# Nanobody mutations against phage gp6-like head-tail connector protein

Target, phage gp6-like head-tail connector protein: MSVIDLATAKALLDVTHGFDDVKLQVLLDGAEAEAASYMNRPDLRGPWHAEGDSNSPPSSESAVPADVVLGVMLLMQAVYQAPPDDVPKLRAAAEVKLSPRRLGMGV

Starting nanobody, numbered sequentially along the chain: EVQLVESGGGLVQPGRSLTLSCAASGFTHDEVIFGWYRQAPGKQRELVAAIYRRYTNYADSVKGRFTISRDNAKNSIYLQMNSLRPEDTALYYCAADDLLLRKSYWGQGTQVTVSS

Predicted starting complex, target first:
Amino acid sequence: MSVIDLATAKALLDVTHGFDDVKLQVLLDGAEAEAASYMNRPDLRGPWHAEGDSNSPPSSESAVPADVVLGVMLLMQAVYQAPPDDVPKLRAAAEVKLSPRRLGMGV
Amino acid sequence: EVQLVESGGGLVQPGRSLTLSCAASGFTHDEVIFGWYRQAPGKQRELVAAIYRRYTNYADSVKGRFTISRDNAKNSIYLQMNSLRPEDTALYYCAADDLLLRKSYWGQGTQVTVSS
């Protein structure tokens, strides 16, 4: 089950009907997992720092950051709506949104 | 070439269980949603279960009774149907949506009849 609500995902994709909901949910689950993997996280449940403040204590009660939501939605758009030629661009844009939240970036 | 072949349909009494199988061949990548659709006489075809990678979802009418699963070693998708009801009577289709090619594939269907 996704952390992002399916109704929210549908609104962002401009899907106004319900007959794809069974499929859209499995695509959303896959997109969240891909985003979590990119960020080196087990899932999207946190804990999260406040937006733009990596020095604040992270909290598991913090909402999913807006940039993470957008990254997931770009991944979902890439598989659900996008023309095949646009897929690499959407995936790259998703990485830009997710990159600030990656764990384990020390070298 | 992609092929989907369903099997396992039949006549069963209400409250019993049945397992449908779909032999799925010809796919070269994992960006595919597999699904089970059903169509009862005089009704529109409806998607009752979907699987994408390890993620599954179900129509409300079958949640808790039906389970979709996939065995990659056997290239097969299954629908376990428990607690069958007369309203589950339908022709059941295995289908695949190839997300990279934007192409859908369908099996020929297998009949499930739930009757006393």

All complexes here are computer models, and the binding outcomes drawn from them are predictions, not measurements.

## A50F/D97Q

Q: In the starting template, binder A50 rests against target V26, and binder D97 forms a salt bridge with target K23. What does A50F/D97Q do?

A: Predicted affinity is much lower, with no reliable binding pose. Phenylalanine may crowd the target helix, and glutamine cannot keep the charge pair, but their effects are not separated.

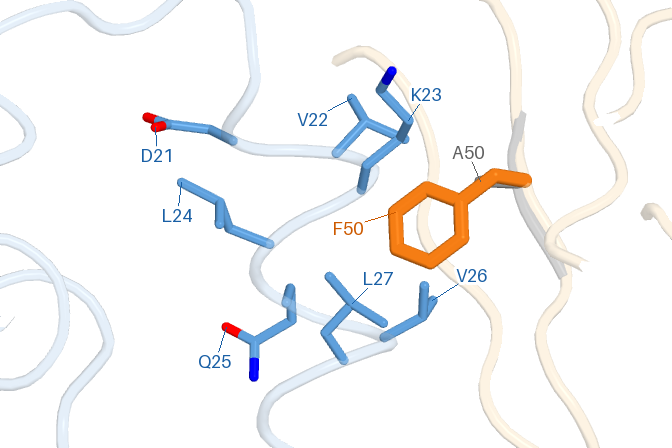
A50F overlaid on the template's pose near target V26, with the old side chain gray, the new one orange and target residues blue. Only one of the repeated predictions is pictured each time, with dashes for its possible hydrogen bonds; the description keeps to bonds found in a majority of the models.

## A59Y/R102S

Q: Binder A59 grazes target V22, while R102 in CDR3 hydrogen-bonds to the backbone of target A78, V79 and A82. How does A59Y/R102S fare?

A: It ranks far worse and cannot be placed with confidence. Serine is probably too short to replace arginine's bonds, though the tyrosine may also interfere.

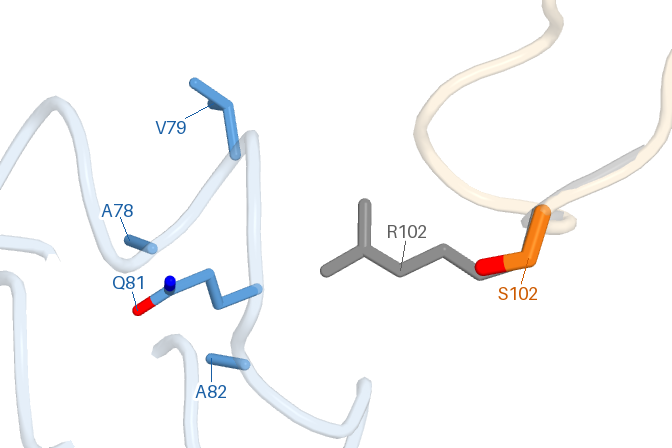
R102S overlaid on the template's pose near target A78, V79 and A82.

## Y52D/Y55F

Q: In CDR2, Y52 lies against target V26 and L27, and Y55 covers target V26, D29, G30 and A33. What follows from Y52D/Y55F?

A: The pair is expected to enhance affinity and is carried forward. D52 retains target V26, and F55 retains target D29, G30 and A33. Binder I33 and L99 gain contact with target V26 and L27, respectively, and this nonpolar packing may explain the gain.

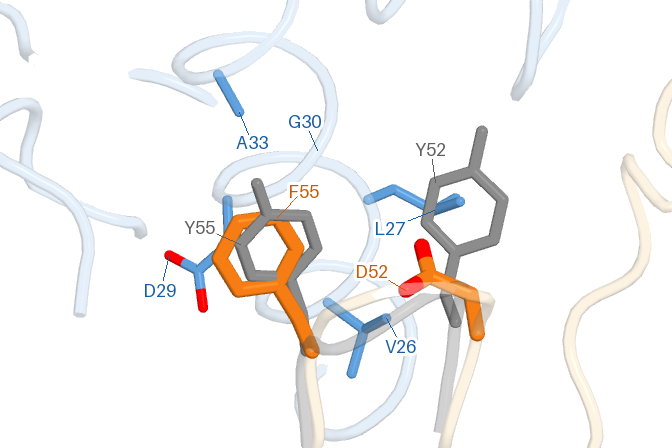
Y52D/Y55F beside target V26, L27, D29, G30 and A33.

## I33K/F55N

Q: I33 in CDR1 contacts target K23 and V26, and binder F55 covers target D29, G30 and A33. How does I33K/F55N compare?

A: A much weaker binder is expected, with no dependable pose. Both mutations put polar groups into hydrophobic packing, and the lysine may also repel target K23.

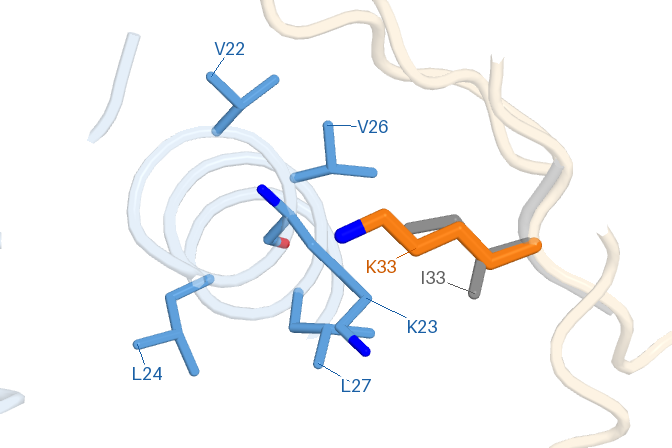
I33K overlaid on the template's pose near target K23, V26 and L27.

## T56L/R102F

Q: Binder T56 skims target V26, while binder R102 bonds to the backbone of target A78 and A82 and leans on V79. What about T56L/R102F?

A: Predicted binding is greatly reduced, and the pose is uncertain. A likely cause is that phenylalanine's ring cannot donate arginine's hydrogen bonds.

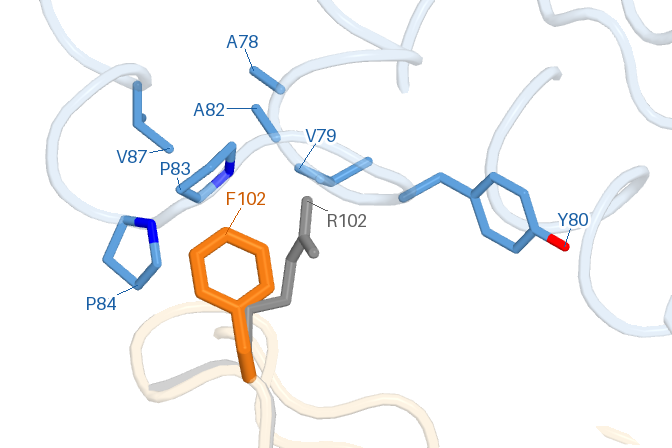
R102F overlaid on the template's pose near target A78, V79 and A82.

## D52I/Y58F

Q: In CDR2, D52 sits against target V26, and Y58 just reaches target V22. Where does D52I/Y58F rank?

A: It ranks worse. Both positions keep their contacts, and binder A50 gains target V26, but binder L99 loses its packing against target L27. These shifts do not clearly explain the decline.

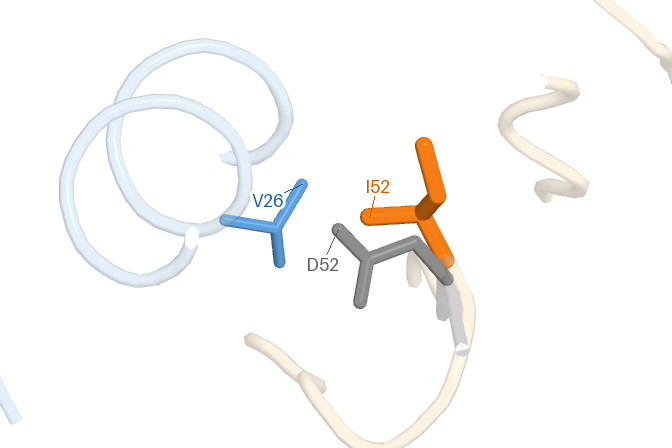
D52I beside target V26.

## D52F/R102Y

Q: Binder D52 contacts target V26, and binder R102 engages target A78, V79 and A82. What is predicted for D52F/R102Y?

A: The design ranks far worse, without a credible pose. Tyrosine probably cannot reproduce arginine's backbone bonds, although D52F may contribute.

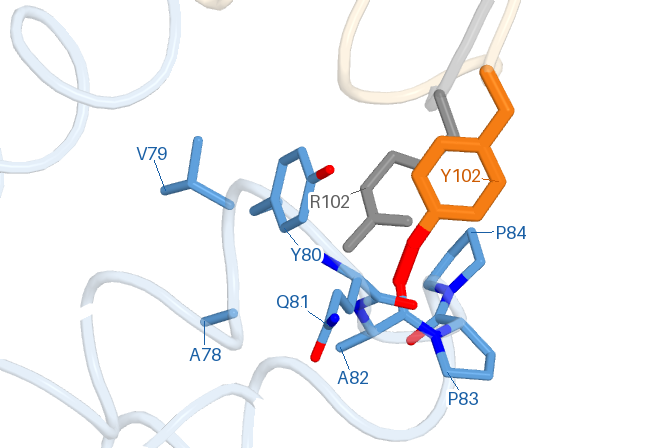
R102Y beside target residues A78 through P84.

## E31R

Q: E31 in CDR1 makes no consistent contact with the target. What does reversing its charge with E31R do?

A: Predicted affinity is higher, and this design becomes the template. R31 only brushes target V79, which binder L99 now packs against. Binder D52 loosens from target V26, and binder R102 loses its bond to target A78. Positive charge may suit the acidic target surface nearby, though no R31 salt bridge appears.

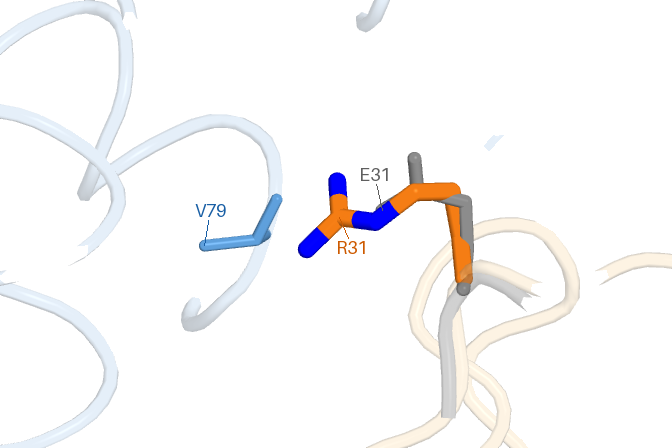
E31R beside target V79.

## D52Y

Q: Binder D52 now only grazes target V26 and L27. How does restoring tyrosine with D52Y fare?

A: It is expected to reduce affinity. Y52 packs against both residues, binder F55 gains target V26, and binder R102 regains its bond to target A78. However, packing is lost between binder I33 and target V26, and between R102 and target Q81. The contacts alone do not explain the net loss.

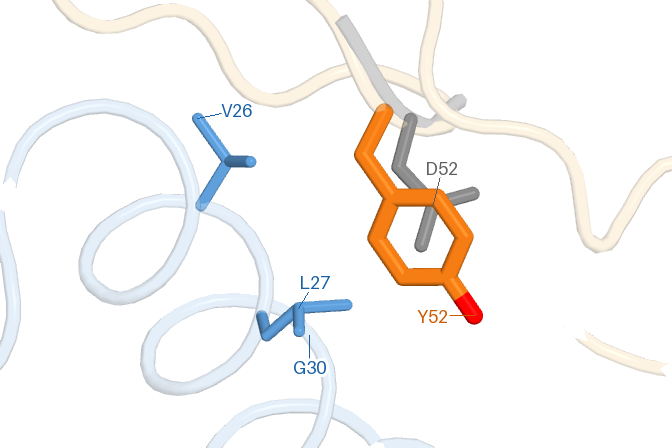
D52Y beside target V26, L27 and G30.

## R31F/I33L/R102G

Q: Binder R31 brushes target V79, and binder I33 contacts target K23, V26 and L27. Binder R102 bonds to the backbone of target V79, Y80 and A82, also touching Q81 and P84. What does R31F/I33L/R102G do?

A: Predicted binding is reduced. F31 settles on target V79 and L33 keeps isoleucine's partners, but G102 has no lasting contact. Losing arginine's bonds probably outweighs the new packing.

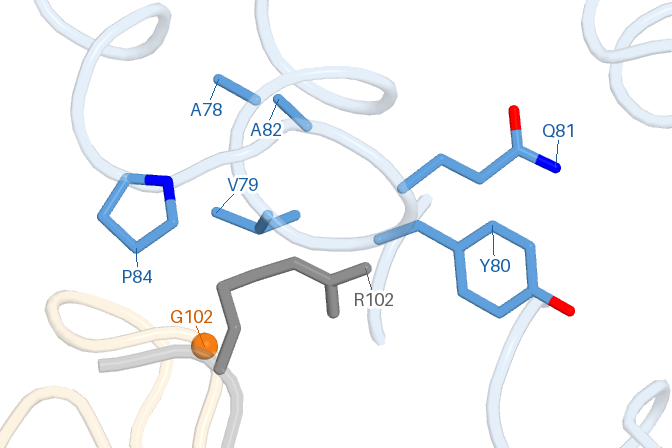
R102G beside target V79, Y80, Q81, A82 and P84.

## L99R

Q: L99 in CDR3 lies against target L27 and V79. What is the effect of L99R?

A: Predicted affinity is far lower, and no reliable pose emerges. In this template, a charged group apparently fits poorly where leucine meets nonpolar side chains.

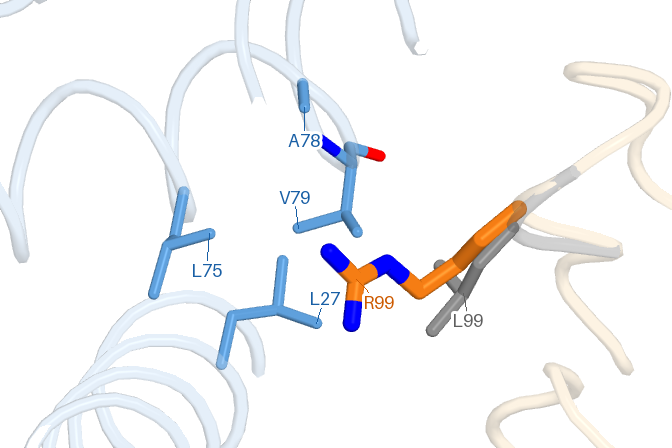
L99R overlaid on the template's pose near target L27 and V79.

## T56Y

Q: T56 in CDR2 makes only glancing contact with target V26. What does T56Y do?

A: Predicted binding is essentially unchanged, and the template stays. Y56 touches that valine just as lightly, suggesting the ring adds little to the interface.

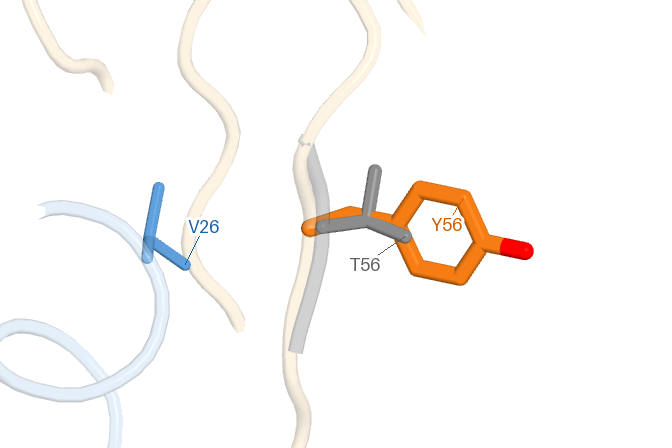
T56Y beside target V26.

## V32I/L99R

Q: Binder V32 has no persistent target contact, while binder L99 meets target L27 and V79. How does V32I/L99R rank?

A: It ranks far worse, with no trustworthy pose. This resembles L99R alone, so the arginine is the likely cause.

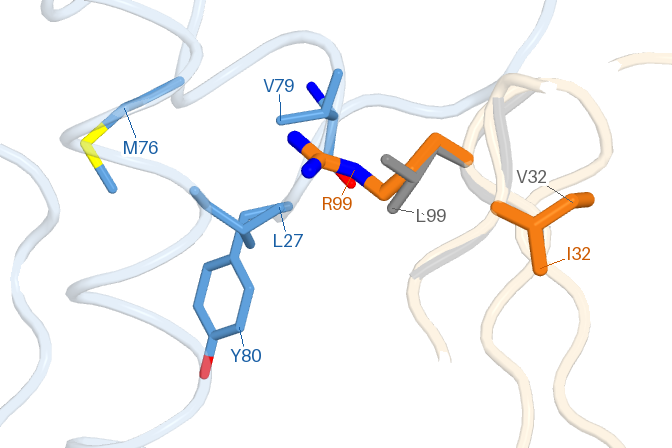
V32I/L99R overlaid on the template's pose near target L27, M76, V79 and Y80.

## D52Y/R54G/L99R

Q: Binder D52 grazes target V26 and L27, binder R54 skims target A33, and binder L99 contacts target L27 and V79. What follows from D52Y/R54G/L99R?

A: This design is expected to be a stronger binder and becomes the template. Y52 covers target V26, L27 and G30, while G54 makes no regular contact. R99 packs against target V79 and hydrogen-bonds to the backbone of V79 and Y80.

Binder Y37 gains a hydrogen bond to target K23, and binder R31 pairs with target E34, though near the like-charged target R91. Binder I33 and R102 lose some packing. D52Y and L99R each rank worse alone, so context matters: perhaps glycine lets CDR2 adjust and the nanobody settle differently.

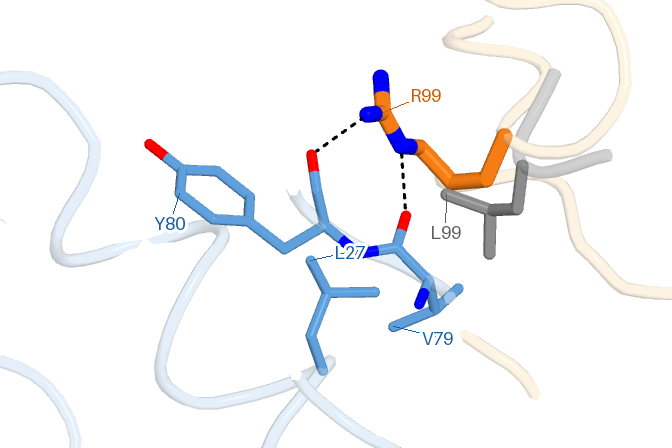
L99R beside target L27, V79 and Y80.

## R31N/F55Y

Q: Binder R31 pairs with target E34 near target R91, and binder F55 covers target D29, G30 and A33. How does R31N/F55Y compare?

A: Predicted affinity is about the same, so the template stays. Y55 keeps the ring's contacts, N31 brushes target V79, and binder positions 31 and 53 both lose salt bridges to target E34. Less repulsion from target R91 may offset that loss.

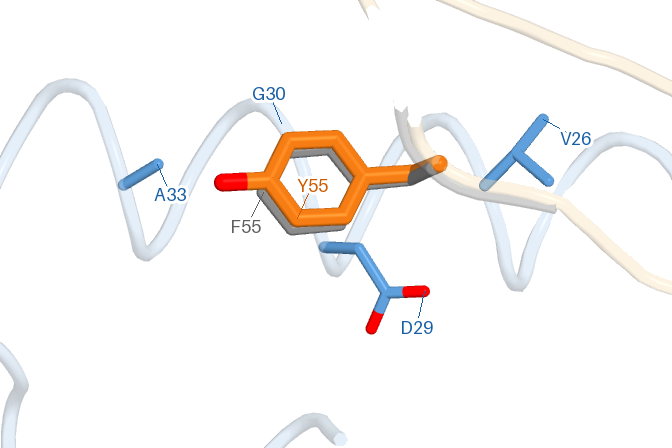
F55Y beside target V26, D29, G30 and A33.

## R31L/Y52F/R99L

Q: Binder R31 pairs with target E34, binder Y52 covers target V26, L27 and G30, and binder R99 bonds to target V79 and Y80. What does R31L/Y52F/R99L do?

A: It is expected to reduce affinity sharply. F52 keeps its packing, but L31 disengages and L99 only grazes target L27 and V79. Binder R53 loses its bridge to target E34, while target K23 loses a hydrogen bond from binder Y37 and packing from binder D97. The combined polar losses probably explain the drop.

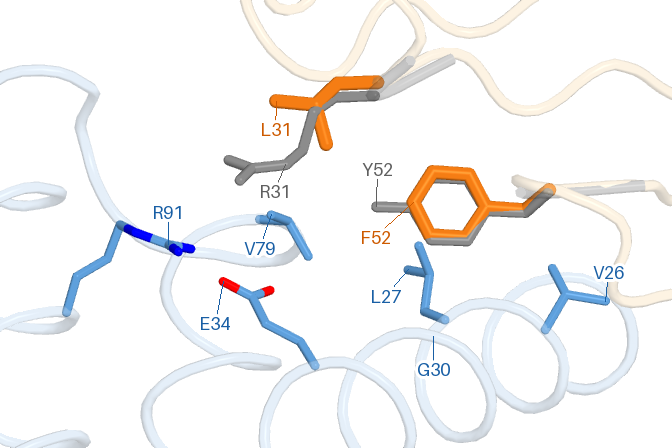
R31L and Y52F beside target V26, L27, G30, E34 and R91.

## N57D/R102N

Q: N57 in CDR2 bonds to the backbone of target V22 and rests against V22 and Q25. Binder R102 bonds to the backbone of target A78 and A82. How does N57D/R102N fare?

A: Predicted binding is greatly reduced, with no dependable pose. Aspartate lacks asparagine's donor group and may repel target D21, while N102 probably lacks arginine's reach.

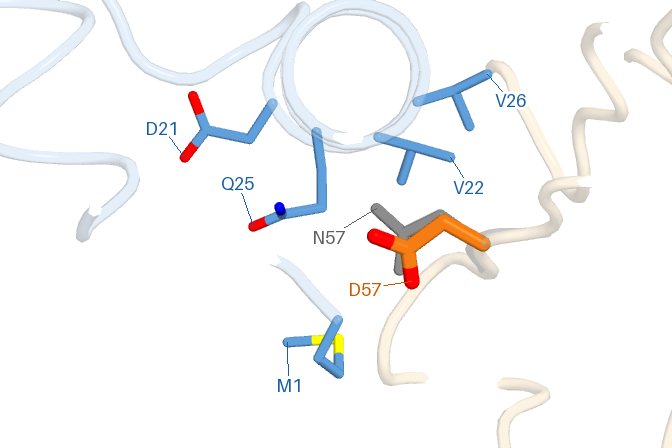
N57D overlaid on the template's pose near target D21, V22 and Q25.

## What this target wants from a binder

The best design ranks far better than the start. It carries E31R/R54G/Y55F/L99R, with position 52 back to tyrosine.

Its sequence: EVQLVESGGGLVQPGRSLTLSCAASGFTHDRVIFGWYRQAPGKQRELVAAIYRGFTNYADSVKGRFTISRDNAKNSIYLQMNSLRPEDTALYYCAADDRLLRKSYWGQGTQVTVSS

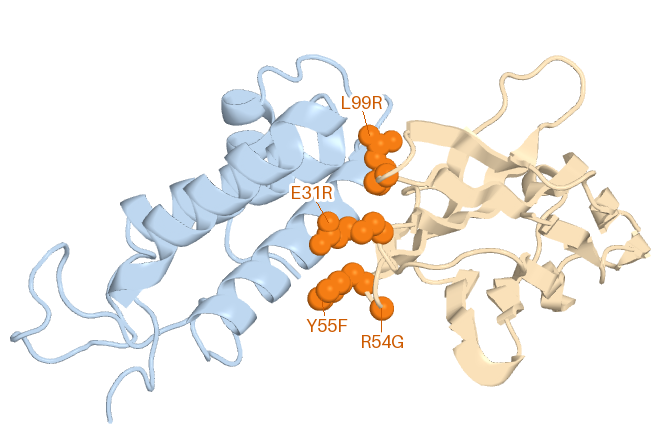
The final complex, with the target pale blue, the binder pale orange and side chains that differ from the start as orange spheres.

The predictions favor nonpolar packing along the target helix from V22 to A33, supplied by binder I33, L47 and aromatic rings at 52 and 55. Polar contacts surround it: binder D97 and Y37 meet target K23, binder N57 bonds to the target V22 backbone, and binder R31 and R53 pair with target E34, although the E34 bridges appear dispensable.

In CDR3, the models favor long hydrogen-bond donors that reach the target backbone from A78 to A82. Every design replacing binder R102 ranks worse, though each carries other mutations too. Binder R99 is favored only alongside Y52 and G54, so these are best kept together.

The predictions argue against added bulk at binder position 50 combined with loss of the charge at 97, and against polar replacements at 33 and 55 together.